# Fitting a helical minibinder to an archaeal phosphoesterase

A tyrosine stands out on this site, its aromatic ring carried on a helix just beyond a glycine-rich loop. It belongs to a phosphoesterase from Candidatus Lokiarchaeota archaeon, the target for a 67-residue minibinder made of two helices joined by a loop.

Target sequence (possibly one domain of the protein): MKTIILVIGDTHISSFKDLPKEILQKVKESNWVFHVGDYISPNIVGGFKQLKHDCFKGVYGNADPLAIRKLLPPKVLIEISDIRIGIIHPETGGPDTYLKKRVINEFRHDKVNLIAYGHSHEATIEWVDKTLLVNPGRGYIDEYSNIRSASIAIITIDKEIKAEIKEINH

Starting binder: QSFEEELEEFRRRTQRAYQEADDKYKAELEATGEEDEESYQRFRRDFLKLMRKMDAAEEELLARRKQ

Predicted starting complex, target first:
């Protein structure tokens, strides 16, 4: 059975209704939605939970207010189709190599096959040993800041794990 | 200006302050070319202090919406 996971982060929008239609369609089409942190508004968390229920897994990010940190954990460990998956928003940026080392270290005792993480706005997919690291990039568009595209990651679990970055343009 | 607009503006200012703190740390790392555990833990402690200040300010803003 094919399992589709949408990974999104950094959704700096005021209301869940402002989520780009293309992203919302992919949320509805996916089996699971992971949000890697930085929602800013609590109503974004509510929107994902209402739409996906238990198939939504979110972590808070370092830019999230207390109201969100009371709703979501700092990290998630979940198993889907025999794949152990960690979800985390690293506490600080630094160079990407340090971020990757930190997220791997956070799950060092959990035998994870995949880590979804946020914080850096650079969308990346990278194998490190036997662990796939996925950063979905920036999940919002802001014309005032000249941000004209957003990205998400799509993870497919079948006989093997595949991941791709999907760019969403305005 | 509505309360919802004030709260959203406050949260955006907070996000910018957190980004500025992170950007400052990134710049320091680029200048030295290296991150050690001591500087990371110092940044982390300073960031937690900033976060506590912003949490208290948000709670105060929420408490005033009754007026």
């Amino acid at each position: 059975m094919k399992t589709i996971i949408l990974v999104i982060g950094d959704t700096h929008i005021s209301s869940f209704k402002d989520l780009p239609k293309e992203i919302l369609q992919k949320v509805k089409e996916s089996n699971w939605v992971f949000h890697v942190g930085d929602y800013i508004s609590p109503n974004i968390v509510g929107g994902f939970k209402q739409l996906k229920h238990d198939c939504f897994k979110g972590v808070y990010g370092n830019a999230d207010p207390l109201a969100i940190r009371k709703l979501l954990p700092p990290k998630v460990l979940i198993e889907i189709s025999d794949i152990r998956i960690g979800i985390i928003h690293p506490e600080t940026g630094g160079p990407d190599t340090y971020l990757k080392k930190r997220v791997i270290n956070e799950f060092r005792h959990d035998k994870v096959n995949l880590i979804a993480y946020g914080h850096s706005h650079e969308a990346t997919i990278e194998w490190v040993d036997k662990t796939l690291l996925v950063n979905p990039g920036r999940g919002y568009i802001d014309e005032y800041s000249n941000i004209r595209s957003a990205s998400i990651a799509i993870i497919t679990i079948d006989k093997e794990i595949k991941a791709e970055i999907k760019e969403i343009n305005h | 200006q509505s309360f919802e607009e004030e709260l959203e503006e406050f949260r955006r200012r907070t996000q910018r302050a957190y980004q500025e703190a992170d950007d400052k740390y990134k710049a320091e790392l680029e200048a030295t070319g290296e991150e050690d555990e001591e500087s990371y833990q110092r940044f982390r402690r300073d960031f937690l202090k900033l976060m506590r200040k912003m949490d208290a300010a948000e709670e105060e803003l929420l408490a005033r919406r009754k007026q």

All structures and binding outcomes here are computational estimates, and none has been measured. Each mutant is built on the best design so far, called the baseline, and compared with it. Substitutions always refer to the binder.

## 1. E34G

Once E34G is made, the binder is predicted to grip the target about as tightly as the baseline does. The substitution removes an acidic side chain from the connecting loop and allows more backbone freedom. Neither the starting design nor this mutant docks reliably, so no contacts can be assigned. Glu34 stays.

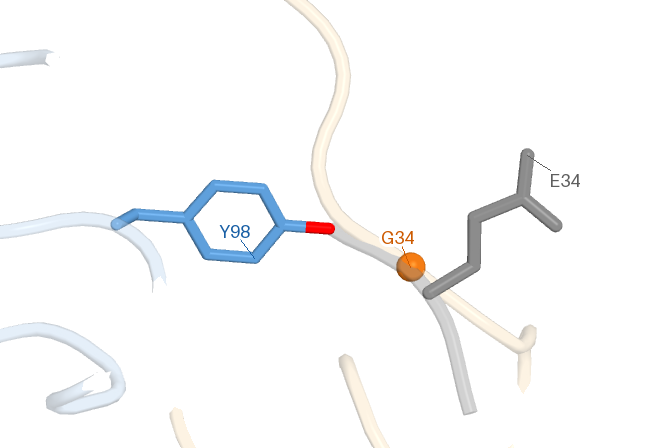
E34G near target Tyr98, with the old side chain in gray, the new one in orange and target residues in blue. Each close-up shows one of several predicted models, with close polar atoms joined by dashes; the text goes by what most predictions agree on, which may be fewer bonds.

## 2. R64K

Against the baseline, R64K is predicted to leave binding essentially unchanged. Lysine keeps the positive charge near the end of helix 2 while giving up arginine's broad guanidinium group. The binder's placement remains uncertain, and the substitution is dropped.

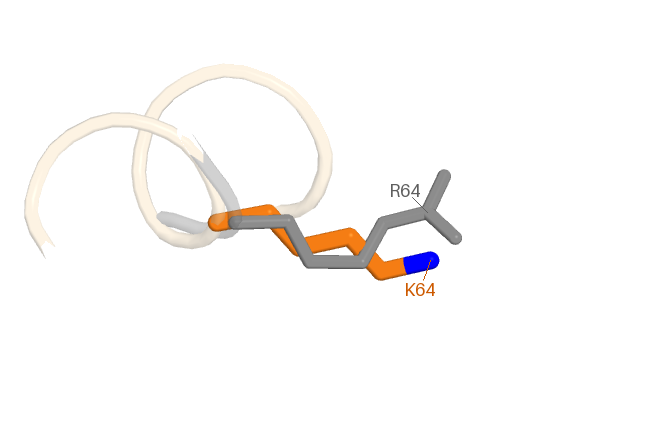
R64K, with the old binder superposed on the new pose and no target residue close enough to draw.

## 3. F43Y

Carrying F43Y, the binder forms a predicted interaction that roughly matches the baseline's. Tyrosine adds a hydroxyl to an aromatic ring on helix 2, but there is still no dependable docking arrangement in which to judge it. Phe43 is retained.

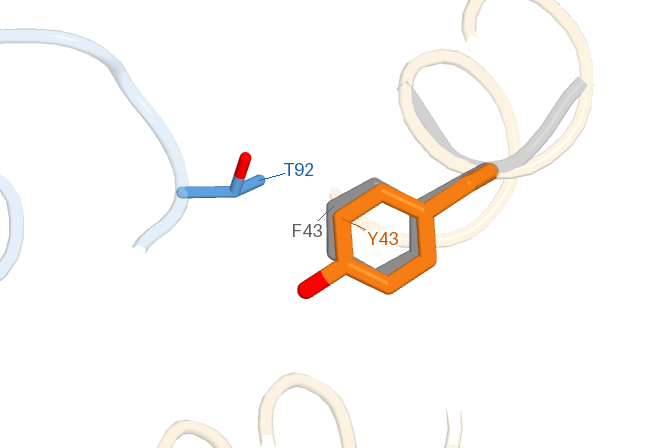
F43Y beside target Thr92, with the old binder superposed on the new pose.

## 4. E58R

With E58R in place, the binder is expected to hold the target more loosely than the baseline does. This helix 2 position changes from negative to positive and gains length. Since neither version has a trustworthy pose, the loss cannot be traced to a contact. Glu58 stays.

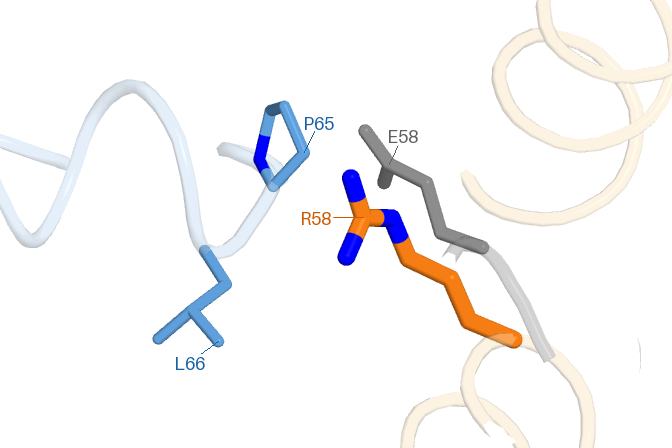
E58R with target Pro65 and Leu66.

## 5. Y40E and M51Y

Together, Y40E and M51Y are predicted to make a poorer binder than the baseline. Helix 2 trades a ring for a carboxylate at one position and a flexible methionine for a ring at another. Docking remains unresolved, and the two effects cannot be separated. Both substitutions are discarded.

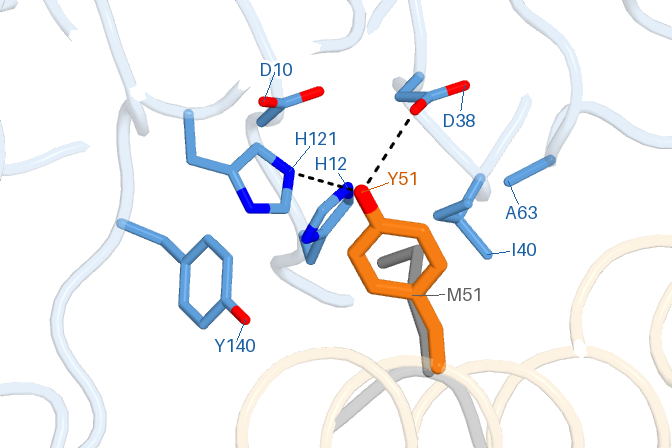
M51Y among target residues including His12, Ile40, Ala63 and His121, with the old binder superposed on the new pose.

## 6. D55Y

The mutant carrying D55Y has a weaker computed interaction than the baseline. A short acidic side chain on helix 2 becomes a bulky neutral one. With no reliable placement before or after, the structures offer no explanation, and the starting design remains the baseline.

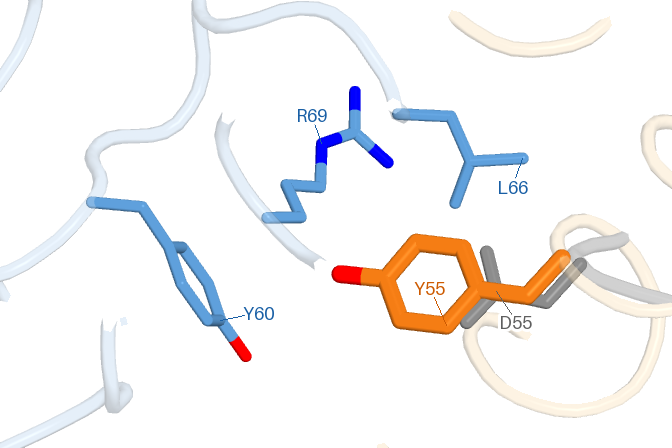
D55Y near target Tyr60, Leu66 and Arg69, with the old binder superposed on the new pose.

## 7. R11Y

Once R11Y is made, the binder is predicted to grip the target far more tightly than the baseline does. It now adopts a well-defined pose, with Tyr11 on helix 1 resting against target Pro42 and Pro65.

Proline rings are good partners for an aromatic face, whereas arginine is flexible, charged and costly to shield from water. The tyrosine therefore plausibly supplies an anchor that the starting design lacks. Because this is a single substitution, the gain can be assigned to it. R11Y enters the baseline.

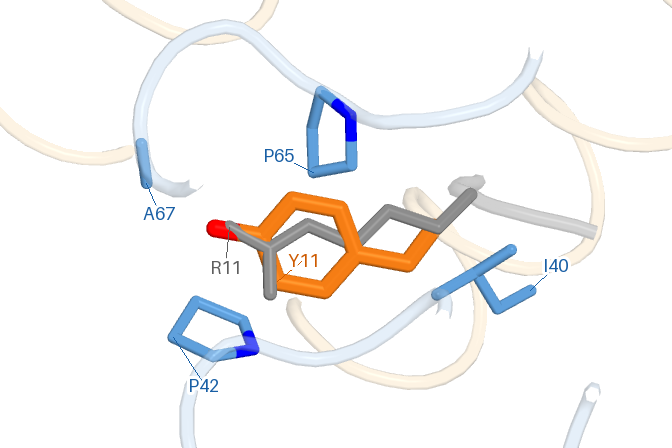
R11Y with target Ile40, Pro42, Pro65 and Ala67.

## 8. D55N and E58Y

Against the new baseline, D55N and E58Y are predicted to leave a much poorer binder, and the defined pose disappears. In the baseline, Asp55 lies against target Leu66 and forms a salt bridge with Arg69. Glu58 contacts target Pro65 and Leu66 and hydrogen-bonds to the backbone of Leu66 and Ala67.

Asparagine lacks the charge for a salt bridge, and tyrosine is a poor substitute for a carboxylate accepting backbone hydrogen bonds. Either loss could matter, and neither substitution is kept.

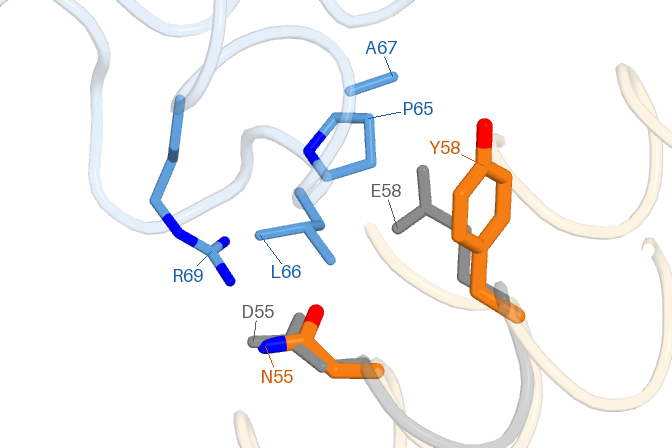
E58Y and D55N with target Pro65, Leu66, Ala67 and Arg69, the mutant superposed on the earlier design's pose.

## 9. Y40F and E59D

Carrying Y40F and E59D, the binder is expected to interact about as strongly as the baseline. On helix 2, Phe40 sits against target Thr92 and Arg102 just as tyrosine does, suggesting that the hydroxyl is dispensable. Glu59 rests on target Leu66, whereas the shorter aspartate only grazes Leu66 and Lys70.

Elsewhere, binder Arg44 gains contact with target Glu91, and binder Glu8 loses its hydrogen bond to target Ser14. The baseline stands.

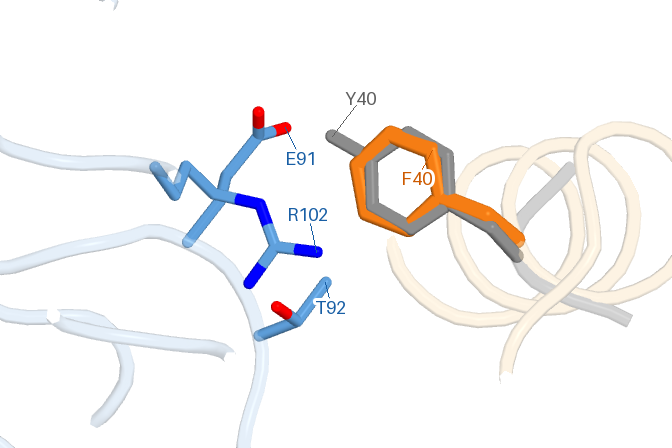
Y40F with target Glu91, Thr92 and Arg102.

## 10. E34G

When E34G is made in the Tyr11 background, the predicted grip is about as tight as the baseline's. Glutamate and glycine alike only brush target Tyr98, so this loop side chain appears to contribute little. Binder Gln15 picks up contact with target Ala63, while the bond from Glu8 to target Ser14 is lost. The substitution is not adopted.

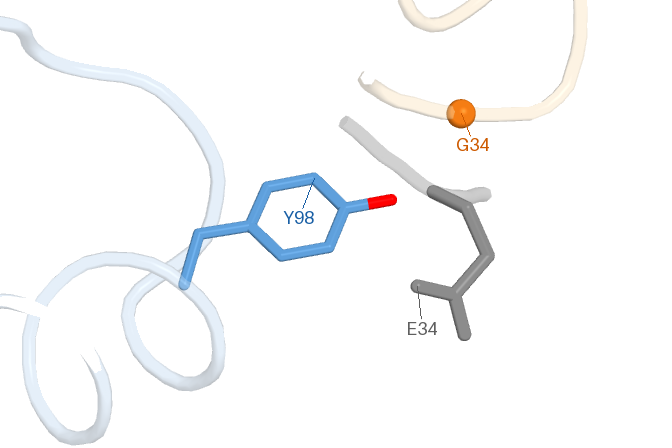
E34G beside target Tyr98.

## 11. R65A

Relative to the baseline, R65A leaves predicted binding much the same. Neither arginine nor alanine at this end of helix 2 touches the target consistently. Binder Glu8 again loses its bond to target Ser14 without evident cost, which suggests that bond is minor. Arg65 stays.

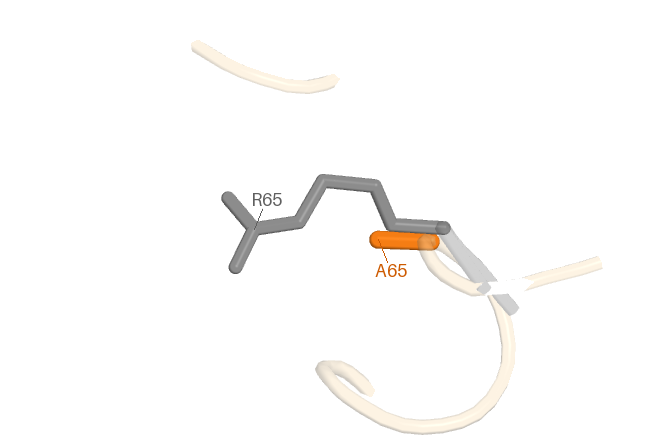
R65A, with no target residue close enough to draw.

## 12. L29V and M51R

With L29V and M51R, the binder forms a stronger predicted interaction than the baseline. On helix 1, Leu29 contacts target Tyr98, while Val29 meets both Tyr98 and Pro95. The compact, branched side chain may fit better between these rings.

On helix 2, Arg51 lies against target Arg69, as methionine did, but brings like charges close together. Arginines can stack, and nearby binder Asp55 may soften the repulsion. Binder Glu8 also switches its hydrogen bond from target Ser14 to Ser41. Neither substitution can be credited alone, and both enter the baseline.

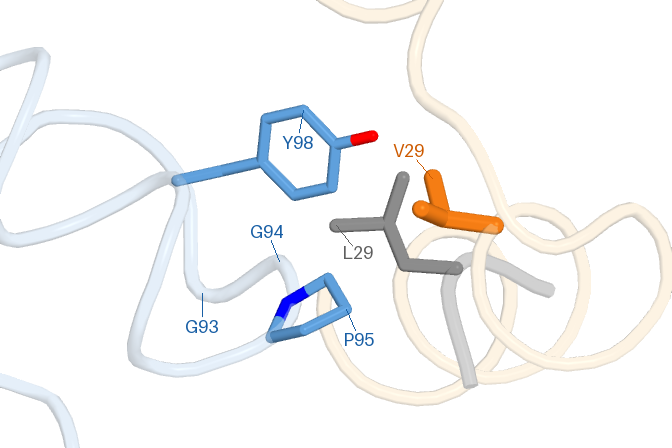
L29V with target Gly93, Gly94, Pro95 and Tyr98.

## 13. E9L and Q15F

Once E9L and Q15F are made, the binder is expected to hold the target about as firmly as the baseline does. Both positions are on helix 1. Position 9 makes no persistent target contact as glutamate or leucine. Gln15 lies against target His12 and Ile40, and phenylalanine keeps those contacts while reaching Ala63. The extra contact brings no evident gain, and the pair is dropped.

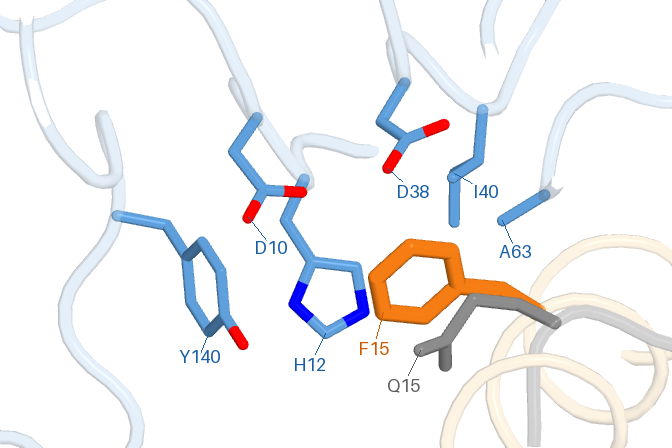
Q15F among target residues including Asp10, His12, Asp38, Ile40 and Ala63.

## 14. E8Q and D22Y

Against the baseline, E8Q and D22Y on helix 1 are predicted to weaken binding. Gln8 preserves the hydrogen bond to target Ser41. Asp22, however, hydrogen-bonds to the backbone of target Gly93 and to His119, while Tyr22 merely leans on those residues. Binder Glu35 also loses its backbone hydrogen bond with target Tyr98.

A small carboxylate probably suits this polar niche better than a large ring, although an effect of the lost charge at position 8 cannot be excluded. Both substitutions are discarded.

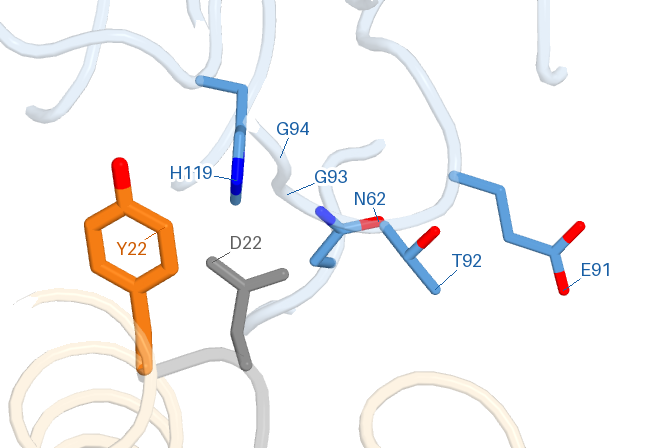
D22Y among target residues including Thr92, Gly93, Gly94 and His119.

## 15. Q15F

Carrying Q15F alone, the binder has a computed interaction comparable to the baseline's. The ring again adds target Ala63 to the contacts with His12 and Ile40. Binder Glu8 gives up its bond to target Ser41 and rests against Ser14, while binder Asp22 gains packing against target His119.

Target Asp10 and Asp38 are nearby, so covering polar groups may offset the benefit of a larger nonpolar surface. Gln15 stays.

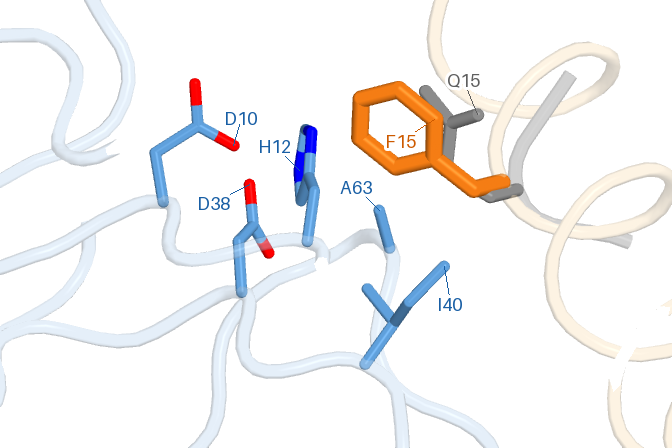
Q15F with target Asp10, His12, Asp38, Ile40 and Ala63.

## 16. E8K and E58A

With E8K and E58A made, the predicted grip is far looser than the baseline's. Lys8 loses the bond to target Ser41 and scarcely reaches Ser14. Ala58 gives up all steady target contact, including the backbone hydrogen bonds to Leu66 and Ala67.

The disturbance spreads: binder Tyr11 loses contact with target Pro42, Asp22 its bond to Gly93, and Asp55 its contact with Leu66. New contacts from binder Phe47 to target Thr92 and from binder Arg51 to the target Asn62 backbone do not compensate.

Every mutant replacing Glu58 fares worse, which points to that carboxylate, although the charge reversal at position 8 may share responsibility. The baseline is retained.

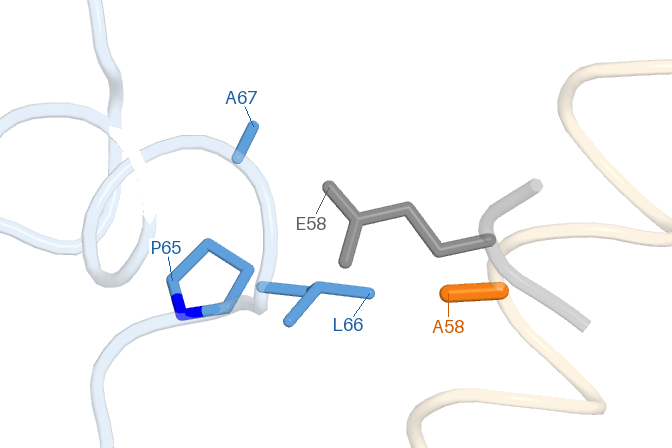
E58A with target Pro65, Leu66 and Ala67.

## 17. E30D and E35I

Compared with the baseline, E30D and E35I are predicted to give a much poorer binder, with no reliable pose. Glu30 on helix 1 only skims target Pro95. Glu35, in the loop, lies against target Tyr98, hydrogen-bonds to it through its own backbone, and forms a salt bridge with Arg102.

Isoleucine cannot make that salt bridge, and its branching may disturb the loop. It is the likelier cause, though aspartate could also destabilize helix 1. Neither substitution is kept.

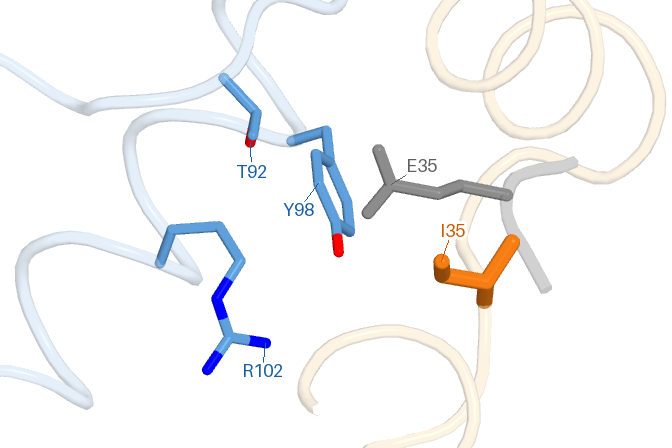
E35I with target Thr92, Tyr98 and Arg102.

## The resulting design

The best design is mutant 12, which carries R11Y, L29V and M51R. It is predicted to bind far better than the starting design, through a confidently modelled interface.

Final binder: QSFEEELEEFYRRTQRAYQEADDKYKAEVEATGEEDEESYQRFRRDFLKLRRKMDAAEEELLARRKQ

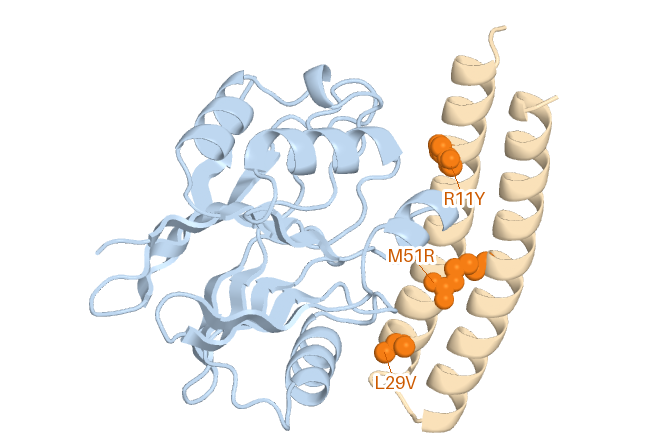
The final complex, with the target in pale blue, the binder in pale orange and side chains that differ from the start as orange spheres.

## What this target wants

The predictions most clearly favor tyrosine at binder position 11, against target Pro42 and Pro65. They also favor keeping well-placed acids: Glu58 at the backbone of target Leu66 and Ala67, Asp55 opposite Arg69, Asp22 at Gly93 and His119, and Glu35 beside Tyr98 and Arg102. The case for these acids rests mainly on double mutants, so their individual contributions are uncertain.

Val29, against target Pro95 and Tyr98, is favored together with Arg51. Binder Tyr40 and Phe43 cover target Thr92, and phenylalanine appears acceptable at position 40. Binder Tyr18 on target Ala63, Phe47 on Asn62, Lys26 on Gly94 and the Arg44 salt bridge to Glu91 round out the modelled interface but are not varied.

The predictions argue against exchanging the anchoring carboxylates for bulky, nonpolar or positive side chains. They show little gain from the substitutions tried at positions 9, 34, 59, 64 and 65, or from a larger side chain at position 15. On this surface they favor an aromatic anchor on the prolines, supported by acids that each meet a specific polar partner.